Mutating a minibinder against a Burkholderia stagnalis DUF3331 protein

The surface covered by the binder was a patch of strands and neighboring loops on a DUF3331 domain-containing protein from Burkholderia stagnalis, where leucine and proline lay beside arginines and aspartates. The binder, a 63-residue minibinder, met it with its second and third helices.

Target sequence: MLNFTESPIGDARRSTRKRADRVISPLRPQLFVTILEAGDDALLIRWVESGRCHYGEQRWRLRAAARPGRCAISGQPIAPGEPVFRPVLRPAPVNGDEMIRPASVPRAGVTRDPCGTG

Starting binder sequence: PNALKRIIAYYIIIHFIYIVRYLKREGMSREEAMLLKIAMYDELDEYLSEEEAEYIVRWIMRQ

Computed backbone of the complex, before any changes:
Amino acid sequence: MLNFTESPIGDARRSTRKRADRVISPLRPQLFVTILEAGDDALLIRWVESGRCHYGEQRWRLRAAARPGRCAISGQPIAPGEPVFRPVLRPAPVNGDEMIRPASVPRAGVTRDPCGTG
Amino acid sequence: PNALKRIIAYYIIIHFIYIVRYLKREGMSREEAMLLKIAMYDELDEYLSEEEAEYIVRWIMRQ
């Protein structure tokens, strides 16, 4: 019998798959949110919330916040009318009222400043 | 019913094309673009499918 902690981190081959920024949500300790893809007006979200719902790939889209709340990624407050990402699935999913602030979404790599044409 | 919805969607689309062109002339900020997309989705979601609305909104933003 060998009771010891898990293997050391020295095995570089152990975790080769891409791991987007997994977040333990400040809203609830059982909620884990991963941004799988991020675009200008849409997200692909993995939402794992024990005892409530689990979505492996869920599309979210820009919407105005219908009510006050808090961002699922950052915990920052959200005012009604504020731009947020919300799930787009019909019928509404269990987490359909959840919101993510655009400012809380990390952008991979360096984006160039927008050209000021126009 | 379907014909009326198509007419309404057409006028909504035309209205937003004018707004996009005006804001581009004035120098549309990133925040203004985001709010404009939200407004377009809010108005069009009743008349278009999710996929249609995404295509149309992106097309309008290119005008």

All structures and outcomes here were computed by a predictive model, and real binding may differ. Each round mutated the baseline, meaning the best design so far, and mutations were carried forward only when the variant surpassed it.

Round 1 put asparagine in place of the binder's Tyr41, a second-helix residue that hydrogen-bonded to the target's Asp41 and rested against its Arg61. Introduced into this binder, the mutation was a predicted setback for binding. No reliable complex emerged, perhaps because asparagine was too short to stand in for the ring and its hydroxyl.

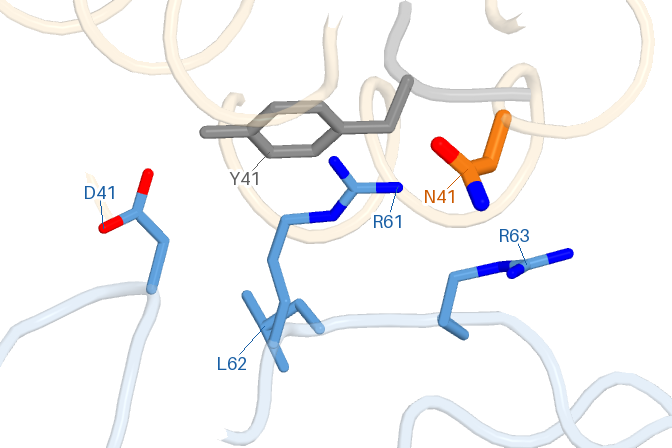
Asparagine (orange) in place of binder Tyr41 (gray), laid onto the baseline pose, with target Asp41, Arg61, Leu62 and Arg63 (blue). The close-ups each come from a single predicted structure, whose polar contacts are dashed; some don't hold up in repeat predictions, and the text doesn't count them.

Round 2 put glutamine in place of Met34, which lay on the binder's second helix against the target's Leu62, Pro83 and Pro102. When glutamine entered the baseline, predicted binding declined. The binder could not be placed with confidence. Glutamine is about as long as methionine, so its polarity was the likely mismatch with this nonpolar patch.

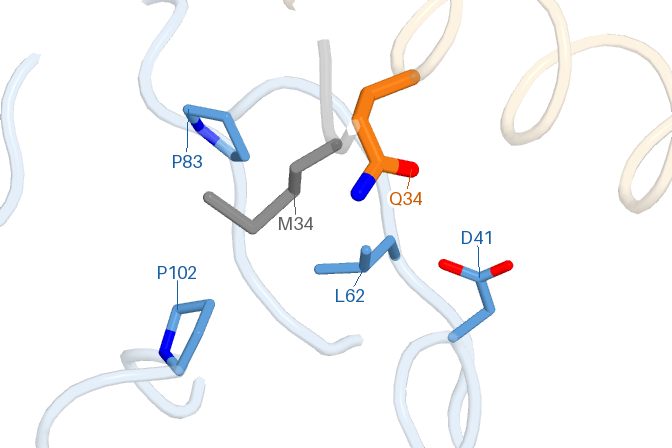
Glutamine in place of binder Met34, with target Leu62, Pro83 and Pro102.

Round 3 put arginine in place of Ala33 and isoleucine in place of Lys37, both on the binder's second helix. Ala33 had no consistent contact, while Lys37 grazed the target's Asp40 and Asp41. The bottom line was improved predicted binding, and both mutations joined the baseline. Ile37 settled against the target's Asp40, Asp41 and Leu62, and Arg33 just reached that same Asp40. Closer packing may have helped, though neither mutation was tested alone.

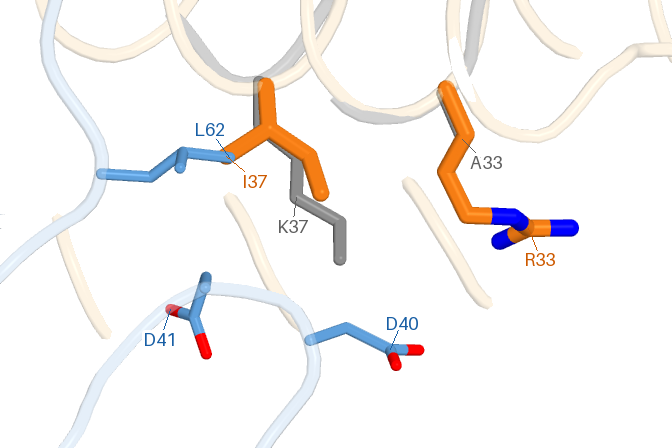
Isoleucine and arginine in place of binder Lys37 and Ala33, the old binder laid onto the new pose, with target Asp40, Asp41 and Leu62.

Round 4 put tyrosine in place of the binder's Phe16 and phenylalanine in place of its Tyr41. Phe16, on the first helix, had no lasting contact, whereas Tyr41 engaged the target's Asp41 and Arg61. As modeled, the pair appeared to impair binding severely. No dependable pose was found. Phenylalanine lacks the hydroxyl that bonded to the target's Asp41, a plausible cause, although the first-helix change could also have contributed.

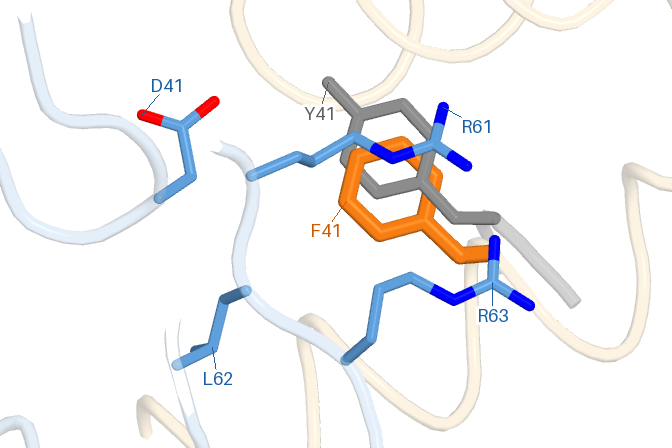
Phenylalanine in place of binder Tyr41, with target Asp41 and Arg61.

Round 5 put glutamate in place of Asp45, which formed salt bridges from the binder's second helix to the target's Arg61 and Arg63. The prediction marked this mutation as affinity-enhancing, and it was kept. Glu45 bridged only to the target's Arg61, and the binder's Glu50 lost contact with the target's Val88, so the contacts did not explain the gain. A longer side chain may simply have positioned the charge more comfortably.

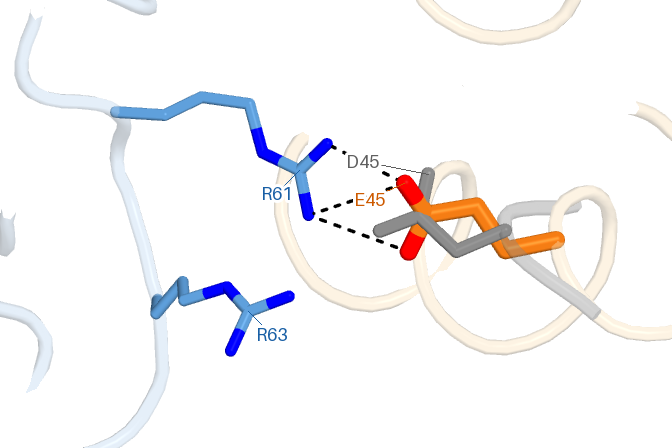
Glutamate in place of binder Asp45, with target Arg61 and Arg63.

Round 6 put glutamine in place of the binder's Ile38 and lysine in place of its Glu45. Ile38, on the second helix, sat among the target's Leu62, Arg63, Ala64 and Pro83, while Glu45 paired with the target's Arg61. Introduced together, the mutations were a major setback for predicted binding. The binder's position became uncertain. A polar amide on a largely nonpolar patch and a positive charge facing arginine were both plausible causes.

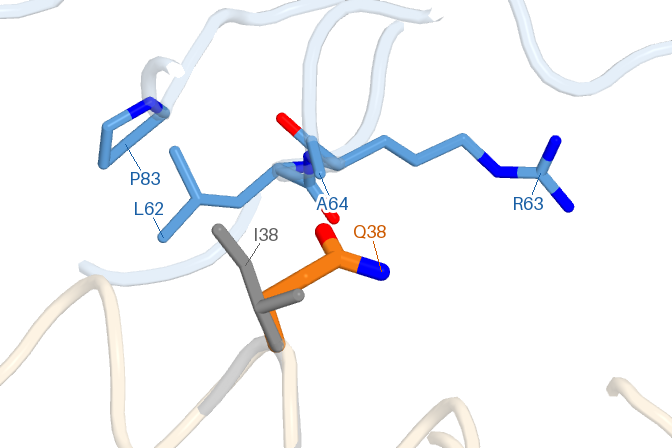
Glutamine in place of binder Ile38, laid onto the baseline pose, with target Leu62, Arg63, Ala64 and Pro83.

Round 7 put histidine in place of the binder's Tyr41, which still bonded to the target's Asp41 and leaned on its Arg61. With histidine in the baseline, computed binding declined. The binder shifted, and His41 touched and hydrogen-bonded to the target's Arg63 instead. The binder's Glu54 gained salt bridges to the target's Arg61 and Arg63, but its Ile37, Glu45 and Arg58 lost contacts. The smaller ring apparently could not hold the earlier arrangement.

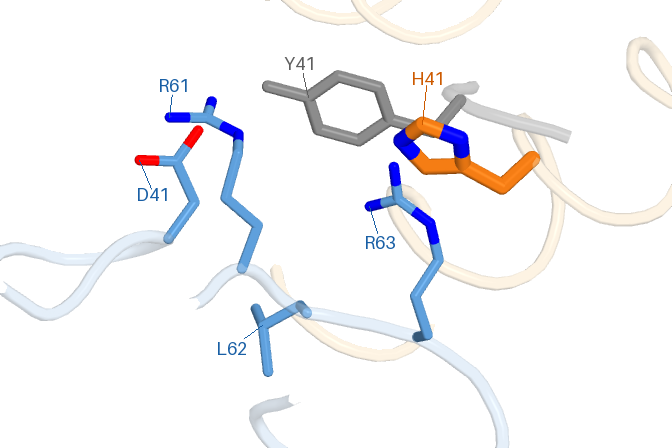
Histidine in place of binder Tyr41, with target Asp41, Arg61 and Arg63.

Round 8 put asparagine in place of Arg58, on the binder's third helix. The arginine lay against the target's Asp41 in a salt bridge, though close to the like charge of the target's Arg59. The upshot was much poorer predicted binding. Asn58 only brushed the target's Asp41 and Arg61, and in a shifted pose the binder's Tyr41 left those residues for the target's Arg63. The lost salt bridge had probably helped anchor the surrounding interface.

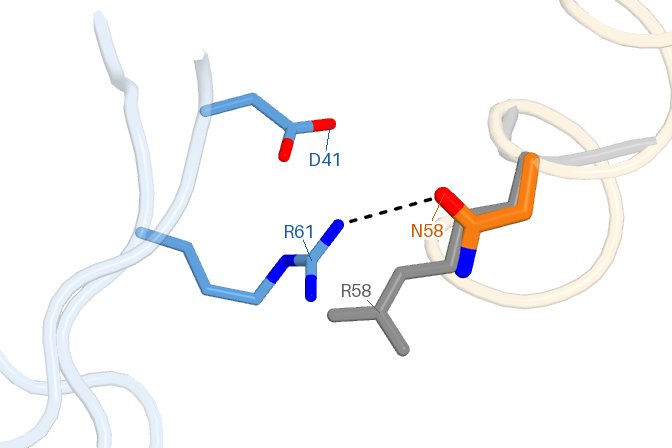
Asparagine in place of binder Arg58, the old binder laid onto the new pose, with target Asp41 and Arg61.

Round 9 put phenylalanine in place of the binder's Tyr41 and glutamine in place of its Glu45. Both old residues contacted the target's Arg61, and the tyrosine also bonded to its Asp41. In the model, this combination appeared to weaken binding sharply. It yielded no trustworthy complex. Both mutations roughly preserved shape, suggesting that the hydroxyl, the negative charge or both mattered.

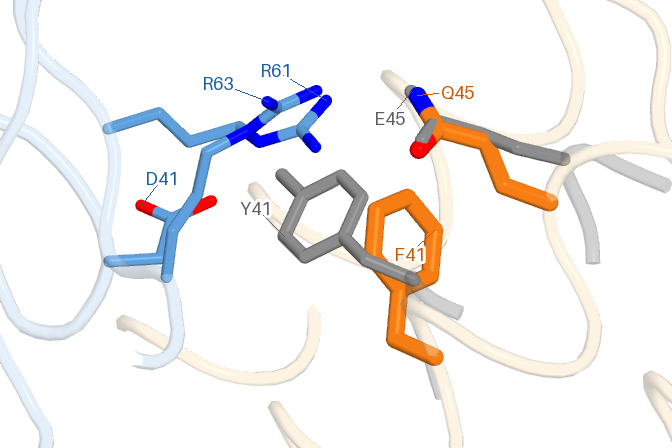
Glutamine and phenylalanine in place of binder Glu45 and Tyr41, laid onto the baseline pose, with target Asp41, Arg61 and Arg63.

Round 10 put isoleucine in place of the binder's Glu45 and alanine in place of Glu50 on its third helix. These glutamates formed salt bridges with the target's Arg61 and Arg90, respectively. The pair was computed to be strongly affinity-reducing. No convincing pose remained, possibly because less negative charge was left to complement the target's arginines.

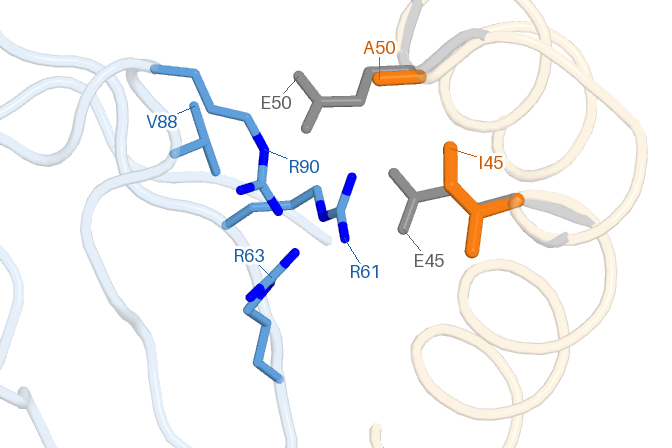
Alanine and isoleucine in place of binder Glu50 and Glu45, laid onto the baseline pose, with target Arg61, Arg63, Val88 and Arg90.

Round 11 put arginine in place of the binder's Met34, which nestled against the target's Leu62, Pro83 and Pro102. In this binder, arginine was a large setback for expected binding. The complex could not be modeled reliably. Together with the glutamine result, this suggested that the patch preferred a nonpolar partner and tolerated a bulky, charged one especially badly.

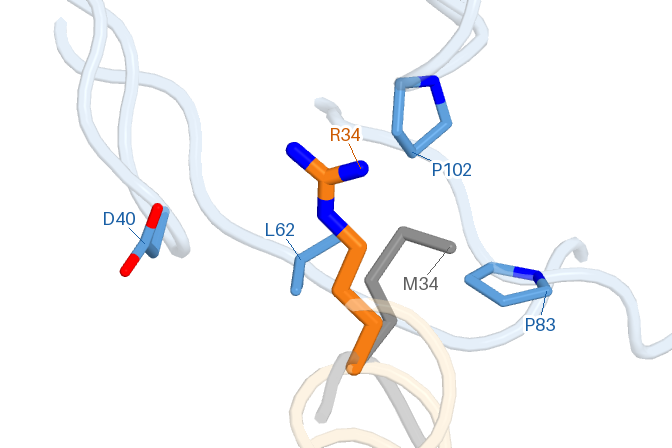
Arginine in place of binder Met34, with target Asp40, Leu62, Pro83 and Pro102.

Round 12 put phenylalanine in place of Leu35 on the binder's second helix and lysine in place of Glu54 on its third. Leu35 skimmed the target's Pro83, while Glu54 bridged to the target's Arg59 but sat near its similarly charged Asp41. When both entered the baseline, predicted binding improved, and they stayed. Phe35 pressed against the target's Pro83, and Lys54 lightly touched its Asp41. Fuller packing, relief of repulsion or both may have outweighed the lost salt bridge.

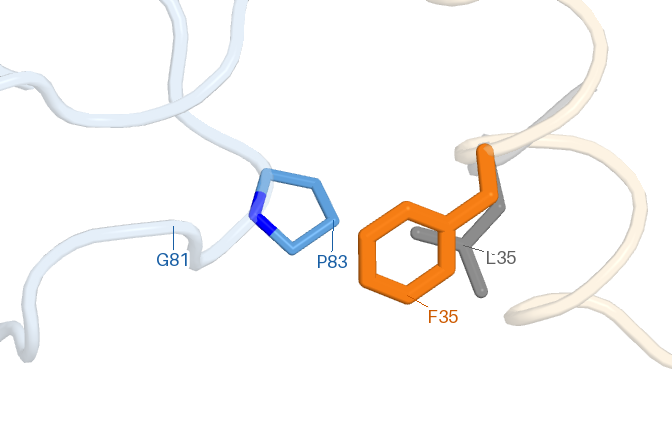
Phenylalanine in place of binder Leu35, with target Gly81 and Pro83.

Round 13 put valine in place of the binder's Arg33 and lysine in place of its Arg58. In this baseline, the arginines formed salt bridges with the target's Asp40 and Asp41, respectively. The net result was far poorer predicted binding. The binder had no well-defined placement. Valine cannot form a salt bridge, and lysine keeps the charge without arginine's reach and broad hydrogen-bonding tip, so either could have been responsible.

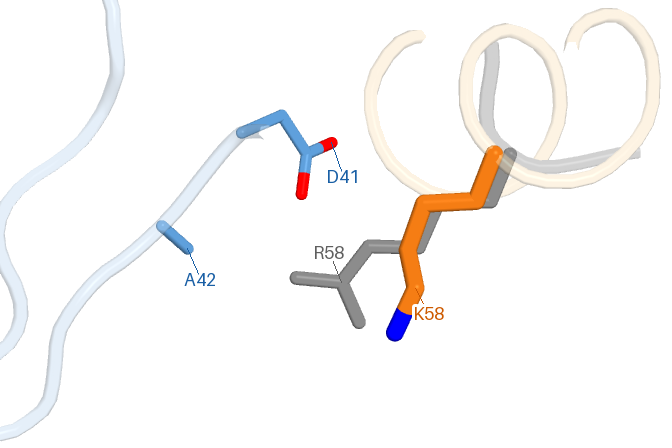
Lysine in place of binder Arg58, with target Asp41 and Ala42.

Round 14 put phenylalanine in place of the binder's Glu50, which by then made only glancing contact with the target's Arg61 and Val88. As modeled, the mutation appeared to enhance binding, and it was carried forward. Phe50 lay against the target's Arg59, Arg61 and Val88. The pose shifted, pairing the binder's Asp42 and Glu51 with the target's Arg61 and Arg59, respectively. It also brought the binder's Lys54 near the positive target Arg59 and cost the binder's Arg30 a hydrogen bond to the target's Pro102 backbone. Aromatic rings pack well against both valine and arginine, and that packing, with the new salt bridges, probably outweighed the costs.

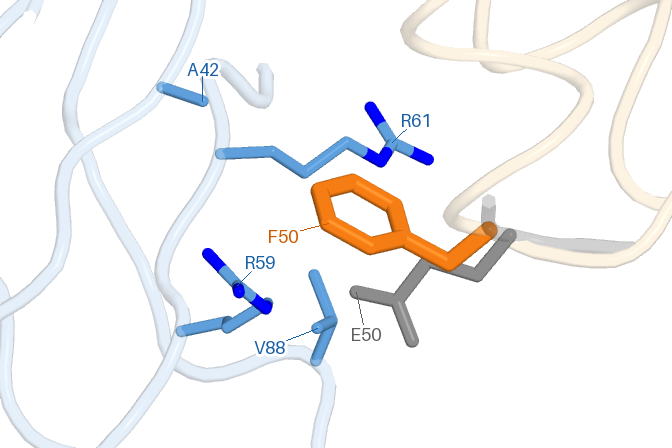
Phenylalanine in place of binder Glu50, the old binder laid onto the new pose, with target Arg59, Arg61 and Val88.

Round 15 put methionine in place of His15 on the binder's first helix and leucine in place of Ile60 on its third. Neither old residue touched the target consistently. The prediction classed the pair as strongly affinity-reducing. No credible complex resulted, and the contacts offered no explanation, although the binder's own helix packing might have been disturbed.

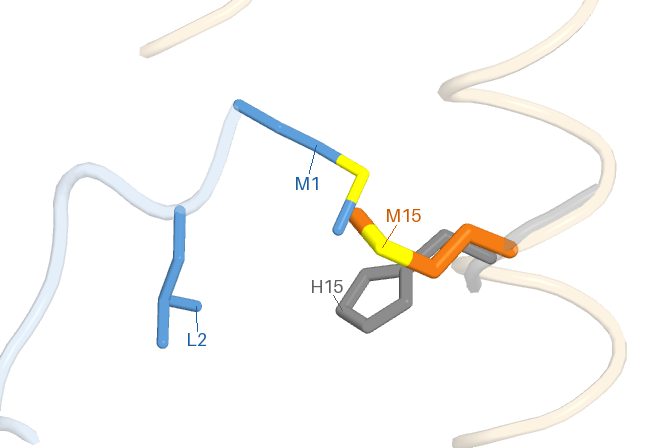
Methionine in place of binder His15, laid onto the baseline pose, with target Met1 and Leu2.

Round 16 put aspartate back in place of the binder's Glu45, which now bridged to the target's Arg61 and Arg63. Reintroduced here, aspartate was a predicted setback for binding. The pose moved, and Asp45 kept only the bridge to the target's Arg61. As in round 5, the longer acid was preferred, possibly for its reach.

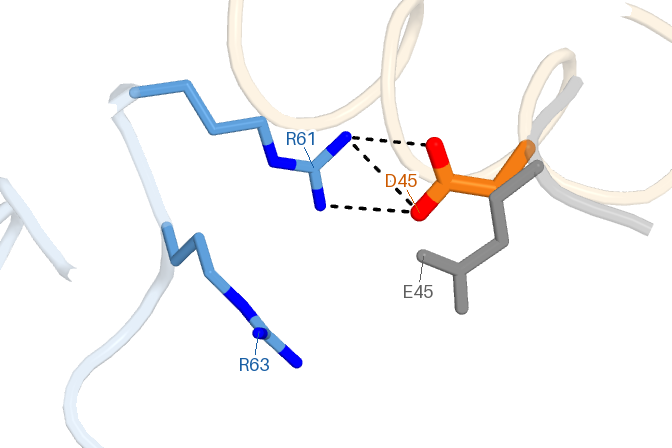
Aspartate in place of binder Glu45, with target Arg61 and Arg63.

Round 17 put serine in place of Asp42, which formed a salt bridge from the binder's second helix to the target's Arg61. When serine entered the baseline, predicted binding fell steeply. The pose was left in doubt. A neutral serine could not replace that bridge, which had likely become an important support.

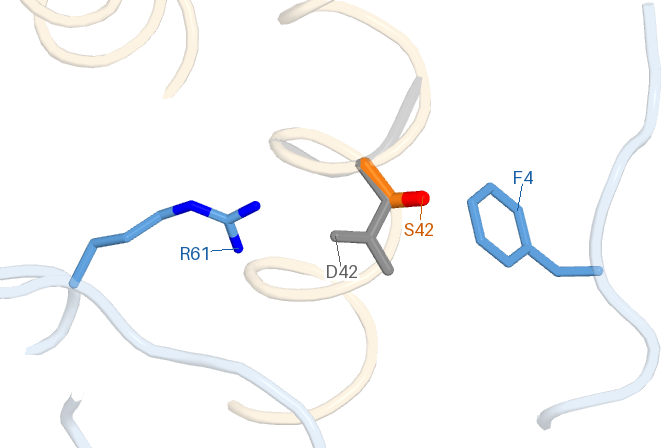
Serine in place of binder Asp42, laid onto the baseline pose, with target Phe4 and Arg61.

The best design overall came from round 14. It differed from the start by Arg33, Phe35, Ile37, Glu45, Phe50 and Lys54, had a confidently modeled interface and was predicted to bind far better.

Final binder sequence: PNALKRIIAYYIIIHFIYIVRYLKREGMSREERMFLIIAMYDELEEYLSFEEAKYIVRWIMRQ

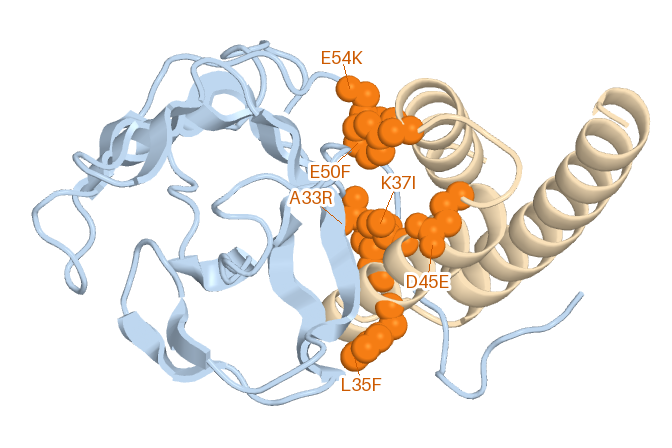
The final complex, with the target in pale blue, the binder in pale orange and side chains that differ from the start as orange spheres.

The predictions favored a nonpolar center on the binder's second helix, with Met34, Phe35, Ile37 and Ile38 covering the target's Leu62, Pro83 and Pro102 between them. Toward the target's Asp40 and Asp41, they favored long positive side chains and a ring-borne hydroxyl, supplied by the binder's Arg33, Arg58 and Tyr41. Toward the target's Arg59, Arg61 and Arg63, they favored acids, namely the binder's Asp42, Glu45 and Glu51, with glutamate preferred at position 45. An aromatic ring at binder position 50 also suited this region, reaching the target's Val88.

The predictions disfavored polar or charged residues in the nonpolar center, replacement of the binder's Tyr41 or Arg58, and loss of negative charge at its positions 42 and 45. Evidence for binder positions 33, 35, 37, 38 and 54, and for the charge at 45, came only from paired mutations, and Glu51 was never mutated. Even residues without steady target contacts were not always safe to change.